# Design review: a minibinder for an Asgard nitroreductase family protein

The target was a nitroreductase family deazaflavin-dependent oxidoreductase from the Asgard group, possibly a single domain of it.

Target sequence: MSEKFKLNEKSIVARHQKGNVRFRKFTKQLNRIFSFLYRINLLPLFGVGRTMILLKTIGRKTGKKRTTPVLCRIFHTGELTLYSARGKKADWLRNILADEKKQTNIQKGFRRMKVEAKLVEPVEEREEHLKYWFENLDDAKYIFGYERDKHGDVTATEEFKKIAKSIEFIQLIPVK

Starting binder: MSFDEKLLKELKEKSKTPDAKTLRKTLSDAIIFLMSNEGLSDKDFKAVIKVIIDLMKKILKSM

Predicted complex (target, then binder):
């Protein structure tokens, strides 16, 4: 017997989609600390680079360098893929899309590389990415509140389709 | 149990494992949880920081 799946109001995705939440004073400092520890390869040495990257963008309004640690996983297409809970409203995504070539620098683990960002389209392909996440990636529990043991297959539900419409997936293609 | 409390409990349980691969994955999850969760109570925030520090100590000893 499966429980009906509904996006948990306190899940990470739901909280990010609410927007307007003021970050704590020390959350900015913590971001700087973790970014620094990642940049000097300390966090990659501890194995953090498997699921997290440093995204290095140029602020579209300020021209200043910005570093953002983001979740990054390999999806069914074989591509390194990011997601944006806020869709195209995320500042880091808008900064990348403002670049003429849609390119940015990243650090993944110990490696630094330039990548081209490619949005996953159409919505049916975003649904396939979300399906892959729910079926194969164990962090869906805290990102979405989805538990396969409790909810079963939810890919045909309106809630699942609503989530897929509300987020963006971004493939990162290395530039040689 | 709240969503945050359930997740924190799970992180604490996974941090007790001797398995280095699981410890490293749990560290990544804890950092992502902390960085992504602006609604976390001060108590739970401090608890996640402690879990992160404890994980780093355990991983360092295994090196």
């Amino acid at each position: 017997m499966s429980e009906k799946f509904k996006l948990n109001e306190k899940s990470i995705v739901a909280r990010h989609q609410k927007g307007n939440v003021r970050f704590r004073k020390f959350t900015k400092q913590l971001n700087r600390i973790f970014s620094f520890l990642y940049r000097i390869n300390l966090l990659p040495l501890f194995g953090v680079g498997r699921t997290m990257i440093l995204l290095k963008t140029i602020g579209r309004k300020t021209g200043k360098k910005r570093t953002t640690p983001v979740l990054c996983r390999i999806f069914h297409t074989g591509e390194l893929t990011l997601y944006s809970a806020r869709g195209k409203k995320a500042d880091w995504l808008r900064n990348i899309l403002a670049d003429e070539k849609k390119q940015t620098n990243i650090q993944k683990g110990f490696r630094r590389m330039k990548v081209e960002a490619k949005l996953v389209e159409p919505v049916e392909e975003r649904e396939e990415h979300l399906k892959y996440w729910f079926e194969n990636l164990d962090d869906a529990k805290y990102i979405f509140g989805y538990e396969r043991d409790k909810h079963g297959d939810v890919t045909a539900t309106e809630e699942f389709k609503k989530i897929a419409k509300s987020i963006e997936f971004i493939q990162l293609i290395p530039v040689k | 149990m709240s969503f945050d409390e359930k997740l924190l409990k799970e992180l604490k349980e996974k941090s007790k494992t001797p398995d280095a691969k699981t410890l490293r994955k749990t560290l990544s999850d804890a950092i992502i949880f902390l960085m992504s969760n602006e609604g976390l109570s001060d108590k739970d925030f401090k608890a996640v920081i402690k879990v992160i520090i404890d994980l780093m100590k355990k991983i360092l000893k295994s090196m």

The starting design had 63 residues in three helices. Its first helix lay along the target's Lys141, Tyr142 and Glu147, its second crossed a hydrophobic patch that included the target's Leu30, Phe34, Phe46 and Val48, and its third rested mainly on the target's Phe46.

All structures and binding outcomes here were estimated by computation, and none was measured. Each step was made on the best design so far and compared with it. Substitutions always refer to the binder, and the partners they contact belong to the target.

## The flanks and the hydrophobic patch

Step 1 made Glu10Arg and Met63Ser. Glu10 had formed a salt bridge with Lys141, and Met63 had touched Leu45. Carrying both, the binder was predicted to attach less firmly, and they were dropped. Arg10 put positive charge beside Lys141, while Ser63 had no lasting contact, so either could have been responsible.

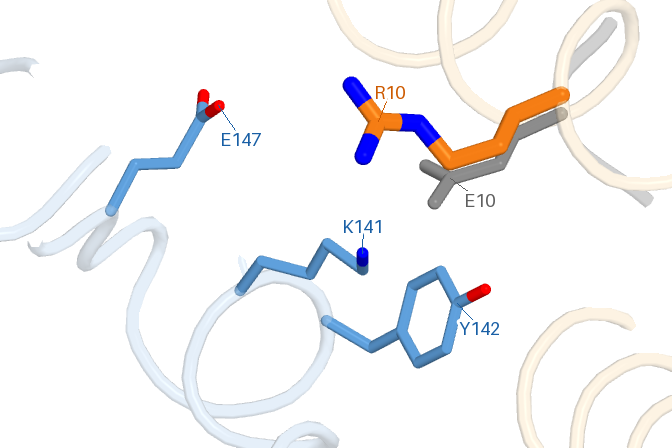
Glu10Arg near the target's Lys141, Tyr142 and Glu147, with the old side chain gray, the new one orange and target residues blue. Dashes in these pictures mark polar contacts in a single prediction; only those that persist from model to model count as bonds in the text.

Step 2 combined Asp4Glu, Lys21Phe, Leu27Lys and Ile32Leu. Asp4 had paired with Arg15, Lys21 had sat near Arg50, Leu27 had touched Phe46 and Val48, and Ile32 had touched Leu71. In their presence, modelled binding appeared greatly diminished, and the set was discarded. No reliable pose emerged, though a lysine charge against the hydrophobic patch was a plausible cause.

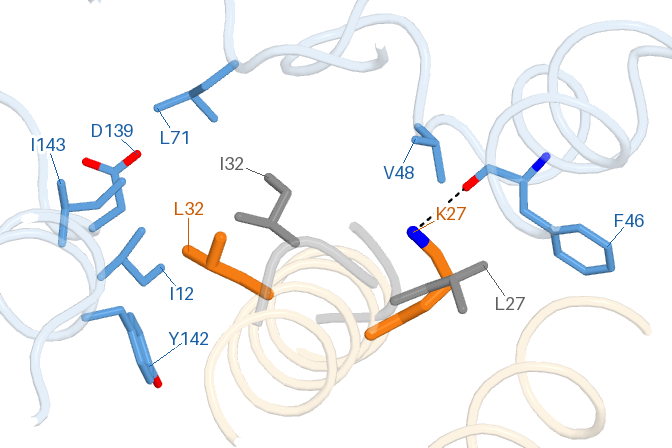
Ile32Leu and Leu27Lys with the target's Phe46, Val48, Leu71 and Ile143.

Step 3 tried Arg24Phe and Ser36Thr. The binder's Arg24 had hydrogen-bonded to the backbone of Leu45 and Phe46, and Ser36 had contacted Ile12 and His16. Taken together, they appeared binding-neutral in the prediction and were not adopted. Phe24 lost the hydrogen bonds but still touched Phe46, and Thr36 preserved serine's contacts, suggesting that both sites had some latitude.

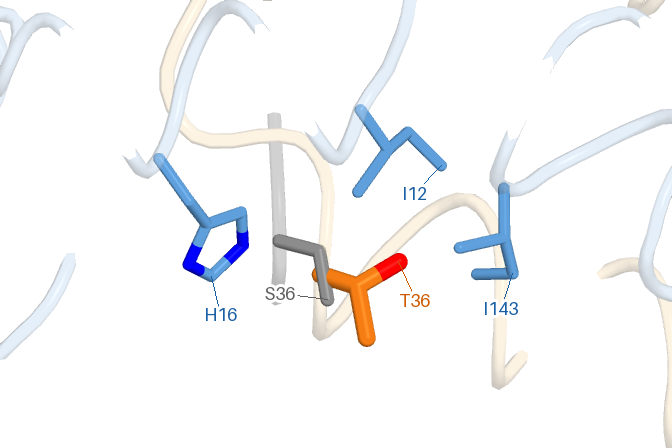
Ser36Thr beside the target's Ile12, His16 and Ile143.

Step 4 made Lys21Pro, Leu27Gly, Asp42Leu and Ile59Val. Lys21 had been near Arg50, Asp42 had no regular partner, and Leu27 and Ile59 had both met Phe46. The set seemed to diminish predicted affinity sharply and was dropped. It could not be placed with confidence. Proline and glycine may have destabilized the second helix, while the smaller residues at 27 and 59 offered Phe46 less cover.

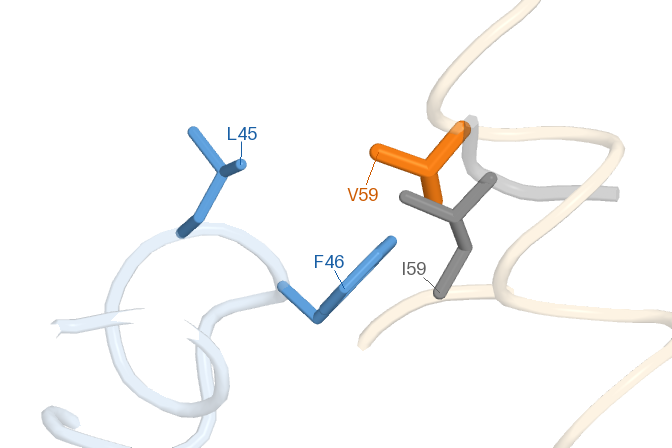
Ile59Val beside the target's Leu45 and Phe46.

Step 5 introduced Leu7Phe, Ile31Tyr, Asn37Asp and Met56Phe. The original residues had contacted, respectively, Tyr142, Phe34 with Met52, Arg15, and Phe46. The likely effect was much weaker predicted binding, so none was kept. The pose was uncertain, but the added aromatic rings may have crowded the interface.

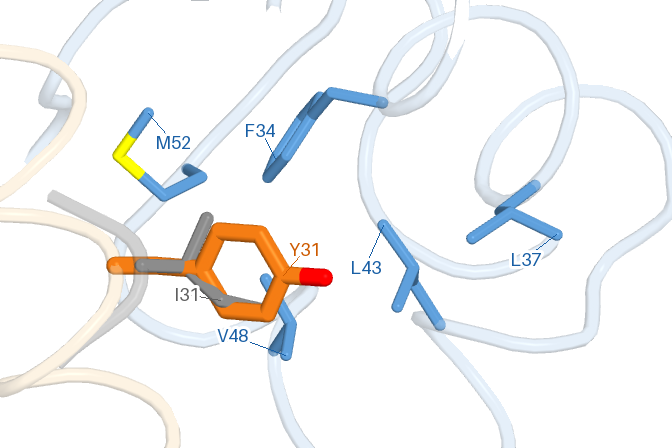
Ile31Tyr among the target's Phe34, Leu43, Val48 and Met52.

Step 6 paired Lys6Arg with Met35Phe. The binder's Lys6 had formed a salt bridge with Glu147, and Met35 had lain against Leu30, Asn31 and Phe34. Carrying these, the binder was expected to attach more firmly, and it became the best design so far. Both new residues kept the old partners, and the binder's Ile31 now reached Val48. A rigid ring may have filled this hydrophobic site better than methionine, although the arginine could also have contributed.

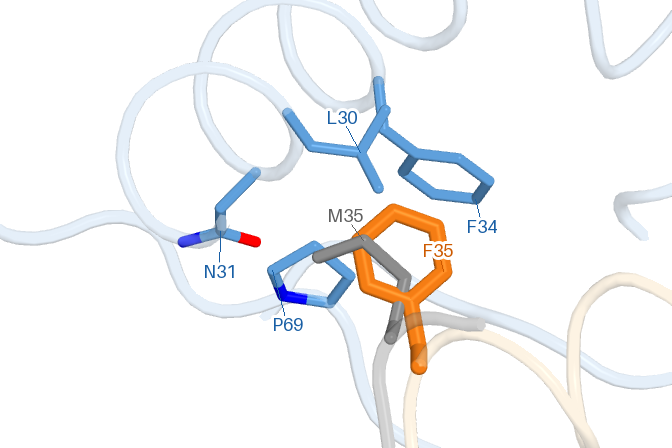
Met35Phe against the target's Leu30, Asn31, Phe34 and Pro69.

## The loop after the second helix and its neighbors

Step 7 made Leu40Gln, Asp42Glu and Lys50Asp. By then, the Leu40 backbone and the Asp42 side chain both engaged the target's Arg24, while Lys50 had no regular partner. With these present, computed binding appeared enhanced, and all were carried forward. Gln40 hydrogen-bonded to that arginine, Glu42 paired with the target's Lys25, and the binder's Asp4 moved from Arg15 to Asn8 and Lys10. Asp50 made no lasting contact, but the added negative charge may have suited this basic region.

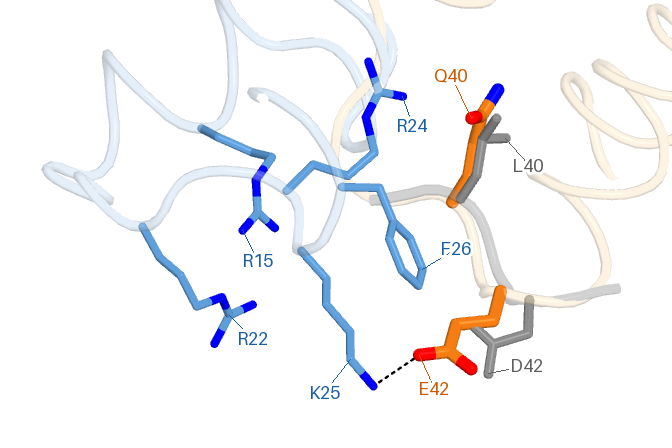
Asp42Glu and Leu40Gln near the target's Arg24, Lys25 and Phe26.

Step 8 tried Glu42Asn and Ile59Glu, altering the residues that met the target's Lys25 and Phe46. Together they appeared to disfavor modelled binding strongly and were rejected. The binder shifted, Asn42 lost the salt bridge, and Glu59 lay against Phe46. Removing a paired charge and placing another on an aromatic surface could both have been costly.

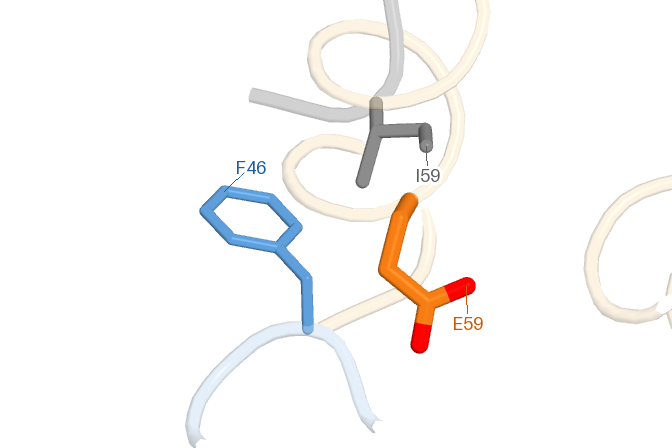
Ile59Glu beside the target's Phe46.

Step 9 combined Met1Pro and Ile32Thr with the reversions Gln40Leu and Glu42Asp. Met1 had been free, Ile32 had touched Thr51, Leu71, Asp139 and Ile143, and positions 40 and 42 had engaged the target's Arg24 and Lys25. The set seemed to enhance predicted affinity and became the best design so far. Thr32 hydrogen-bonded to Arg73 while still touching Ile143, and the binder's Phe35 reached Leu71. Leu40 and Asp42 resumed their contacts with the target's Arg24, and Pro1 stayed free. A small hydroxyl side chain plausibly suited the partly polar site at 32, though it was never tested alone.

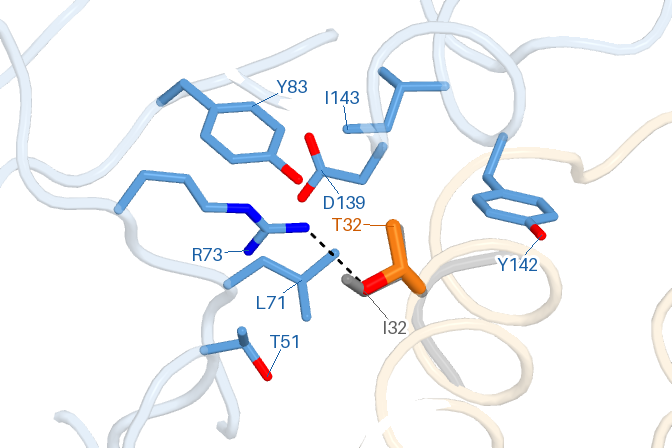
Ile32Thr among the target's Thr51, Leu71, Arg73, Asp139 and Ile143.

Step 10 made Phe3Lys and Asp29Glu. Phe3 had rested on Gly145 and Glu147, and Asp29 on Tyr142, close to the like-charged Asp138. Predicted binding became neither clearly stronger nor weaker, and the pair was not kept. Lys3 hydrogen-bonded to the backbone of the target's Lys6, and Glu29 stayed on Tyr142, so new contacts may have offset lost ones.

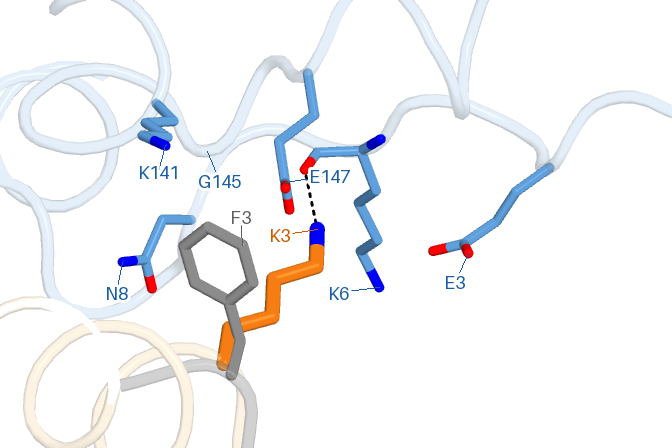
Phe3Lys near the target's Lys6, Asn8, Gly145 and Glu147.

Step 11 introduced Ser36Arg, Phe45Leu, Ile59Leu and Leu60Arg. Ser36 had touched Ile143 and shared a backbone hydrogen bond with Ile12, Phe45 had lain on the target's Arg24, and Ile59 and Leu60 on Phe46. Carrying these, the binder was predicted to attach far less firmly, and they were dropped. No dependable pose resulted. Arginine may have been too large at 36, where threonine had fitted, or too polar at 60.

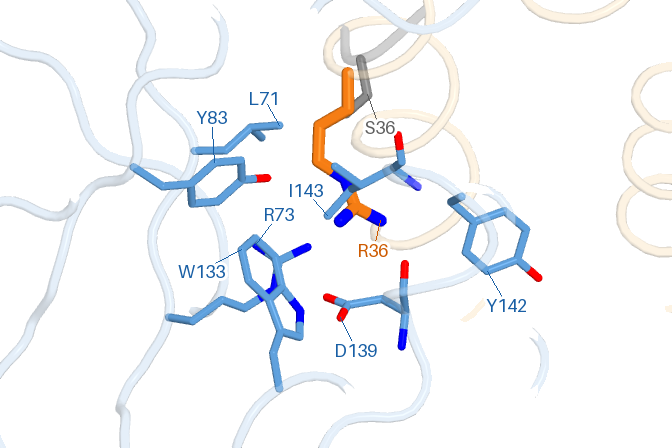
Ser36Arg laid onto the earlier design's pose, near the target's Arg73, Asp139, Tyr142 and Ile143.

Step 12 paired Leu27Thr with Asn37Ile. Leu27 had covered Phe46 and Val48, while Asn37 had hydrogen-bonded to Asn8 and the Tyr142 backbone. In their presence, computed binding appeared greatly diminished, and both were discarded. In the shifted pose, Thr27 only grazed Phe46 and Ile37 met Phe26. Lost hydrophobic cover and lost hydrogen bonds were both credible causes.

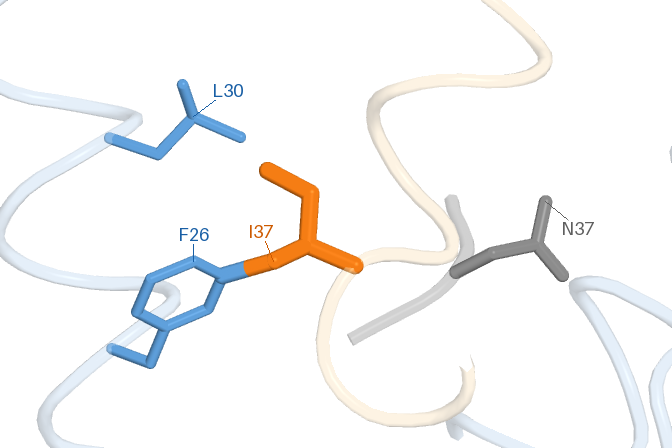
Asn37Ile near the target's Phe26 and Leu30, with the old binder laid onto the new pose.

Step 13 made Phe33Tyr, Leu34Phe, Glu38Pro and Ile52Leu. Phe33 had touched Tyr142, Leu34 had met Leu30 and the target's Phe34, and Ile52 had been free. Glu38 had made backbone hydrogen bonds with Lys10 and the target's Arg24, plus a salt bridge with Arg86. Together they appeared to disfavor predicted binding strongly and were rejected. The binder moved, leaving its new Phe34 scarcely on Leu30 and Pro38 against Arg15, His16, Val21 and Phe23. Tyr33 kept Tyr142 and added Ile12. Proline lacks both a charge and a backbone NH, which may have undone the loop's anchoring.

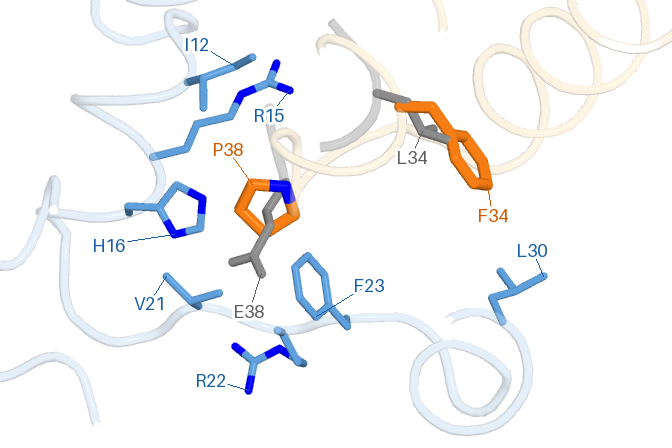
Glu38Pro and Leu34Phe with the target's Arg15, His16, Val21, Phe23 and Leu30.

## Around the target's Tyr142, Lys10 and Phe46

Step 14 tried Asp29Thr, Phe33Leu and Ile52Phe. Asp29 and Phe33 had both touched Tyr142, and Ile52 had no regular partner. The set seemed to diminish modelled affinity and was not kept. Both replacements stayed on Tyr142, and Phe52 reached the target's Phe34, but the binder's Leu11 lost Tyr142. Poorer packing around that tyrosine was possible, though the contacts gave no clear explanation.

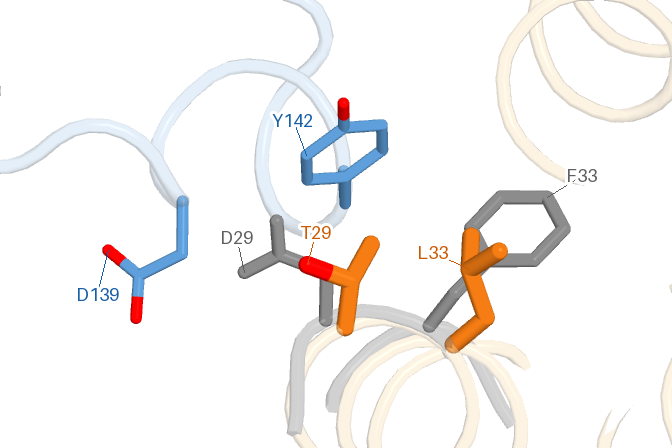
Asp29Thr and Phe33Leu beside the target's Asp139 and Tyr142.

Step 15 paired Gly39Glu with Met56Phe. Gly39 had shared a backbone hydrogen bond with Lys10, and Met56 had touched Phe46. The likely effect was weaker predicted binding, and both were dropped. Glu39 gained a salt bridge with Arg15 and Phe56 added Leu43. However, the backbone bond disappeared, as did the binder's Thr32 bond to Arg73 and its Phe35 contact with Leu71. The larger side chains may have unseated the second helix.

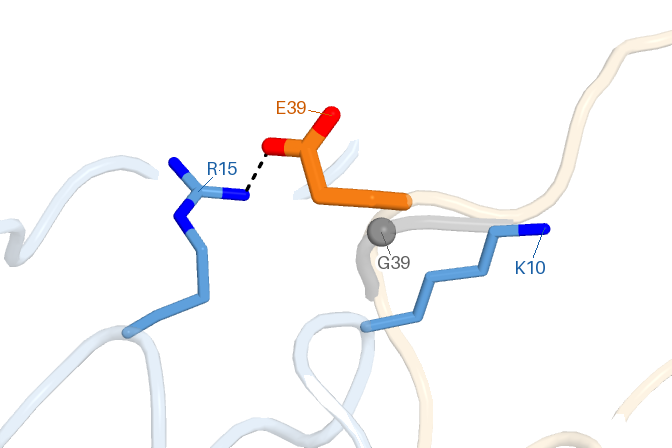
Gly39Glu beside the target's Lys10 and Arg15.

Step 16 combined Ile31Phe, Phe33Met, Ser36Gly and Met56Lys. The old residues had contacted, respectively, the target's Phe34 and Val48, Tyr142, Ile12 and Ile143, and Phe46. Carrying these, the binder was expected to attach far less firmly, and the set was discarded. Without a trustworthy pose, the cause stayed uncertain; bulk at 31 and charge beside Phe46 were candidates.

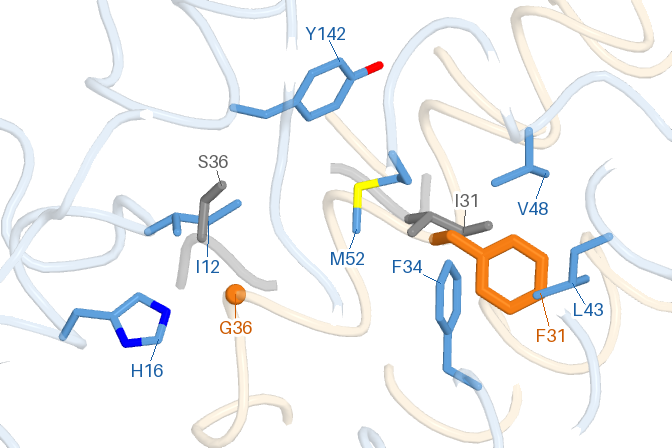
Ser36Gly and Ile31Phe with the target's Ile12, Phe34, Val48 and Tyr142.

## The resulting interface

The best design overall came from step 9 and differed from the start by Met1Pro, Lys6Arg, Ile32Thr, Met35Phe and Lys50Asp. It was predicted to bind far better than the starting design, with a confidently modelled interface.

Final binder: PSFDERLLKELKEKSKTPDAKTLRKTLSDAITFLFSNEGLSDKDFKAVIDVIIDLMKKILKSM

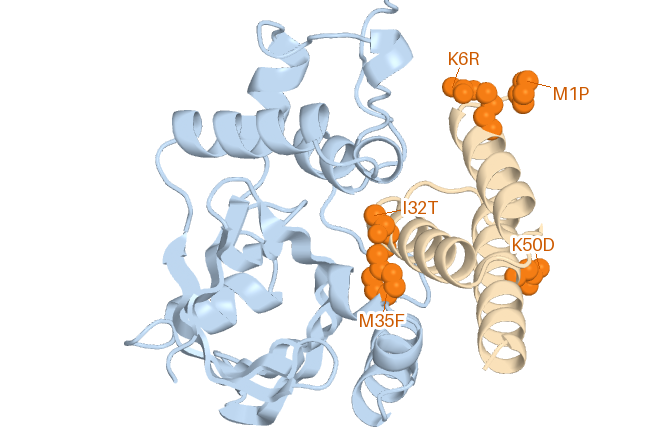
The final complex, with the target pale blue, the binder pale orange and side chains that differ from the start as orange spheres.

## What the target wants from a binder

Because substitutions always came in groups, preferences at single positions remain inferences. The predictions favored a hydrophobic center: the binder's Leu27, Ile31, Leu34 and Phe35 over the target's Leu30, Phe34, Phe46, Val48 and Leu71, with the binder's Met56, Ile59 and Leu60 around Phe46 and its Phe33 on Tyr142.

Beside that center, they favored small hydroxyl side chains at binder positions 32 and 36, and an Asn37, Glu38, Gly39 loop hydrogen-bonded to the target. At the edges, they favored acids at binder positions 4, 10 and 42, facing the target's Lys10, Lys141 and Arg24 or Lys25, and a base at 6 facing Glu147.

The predictions argued against charges facing the target's Phe46, small or polar residues at binder position 27, aromatic rings at 31 or 56, and changes that stripped the loop of its hydrogen bonds.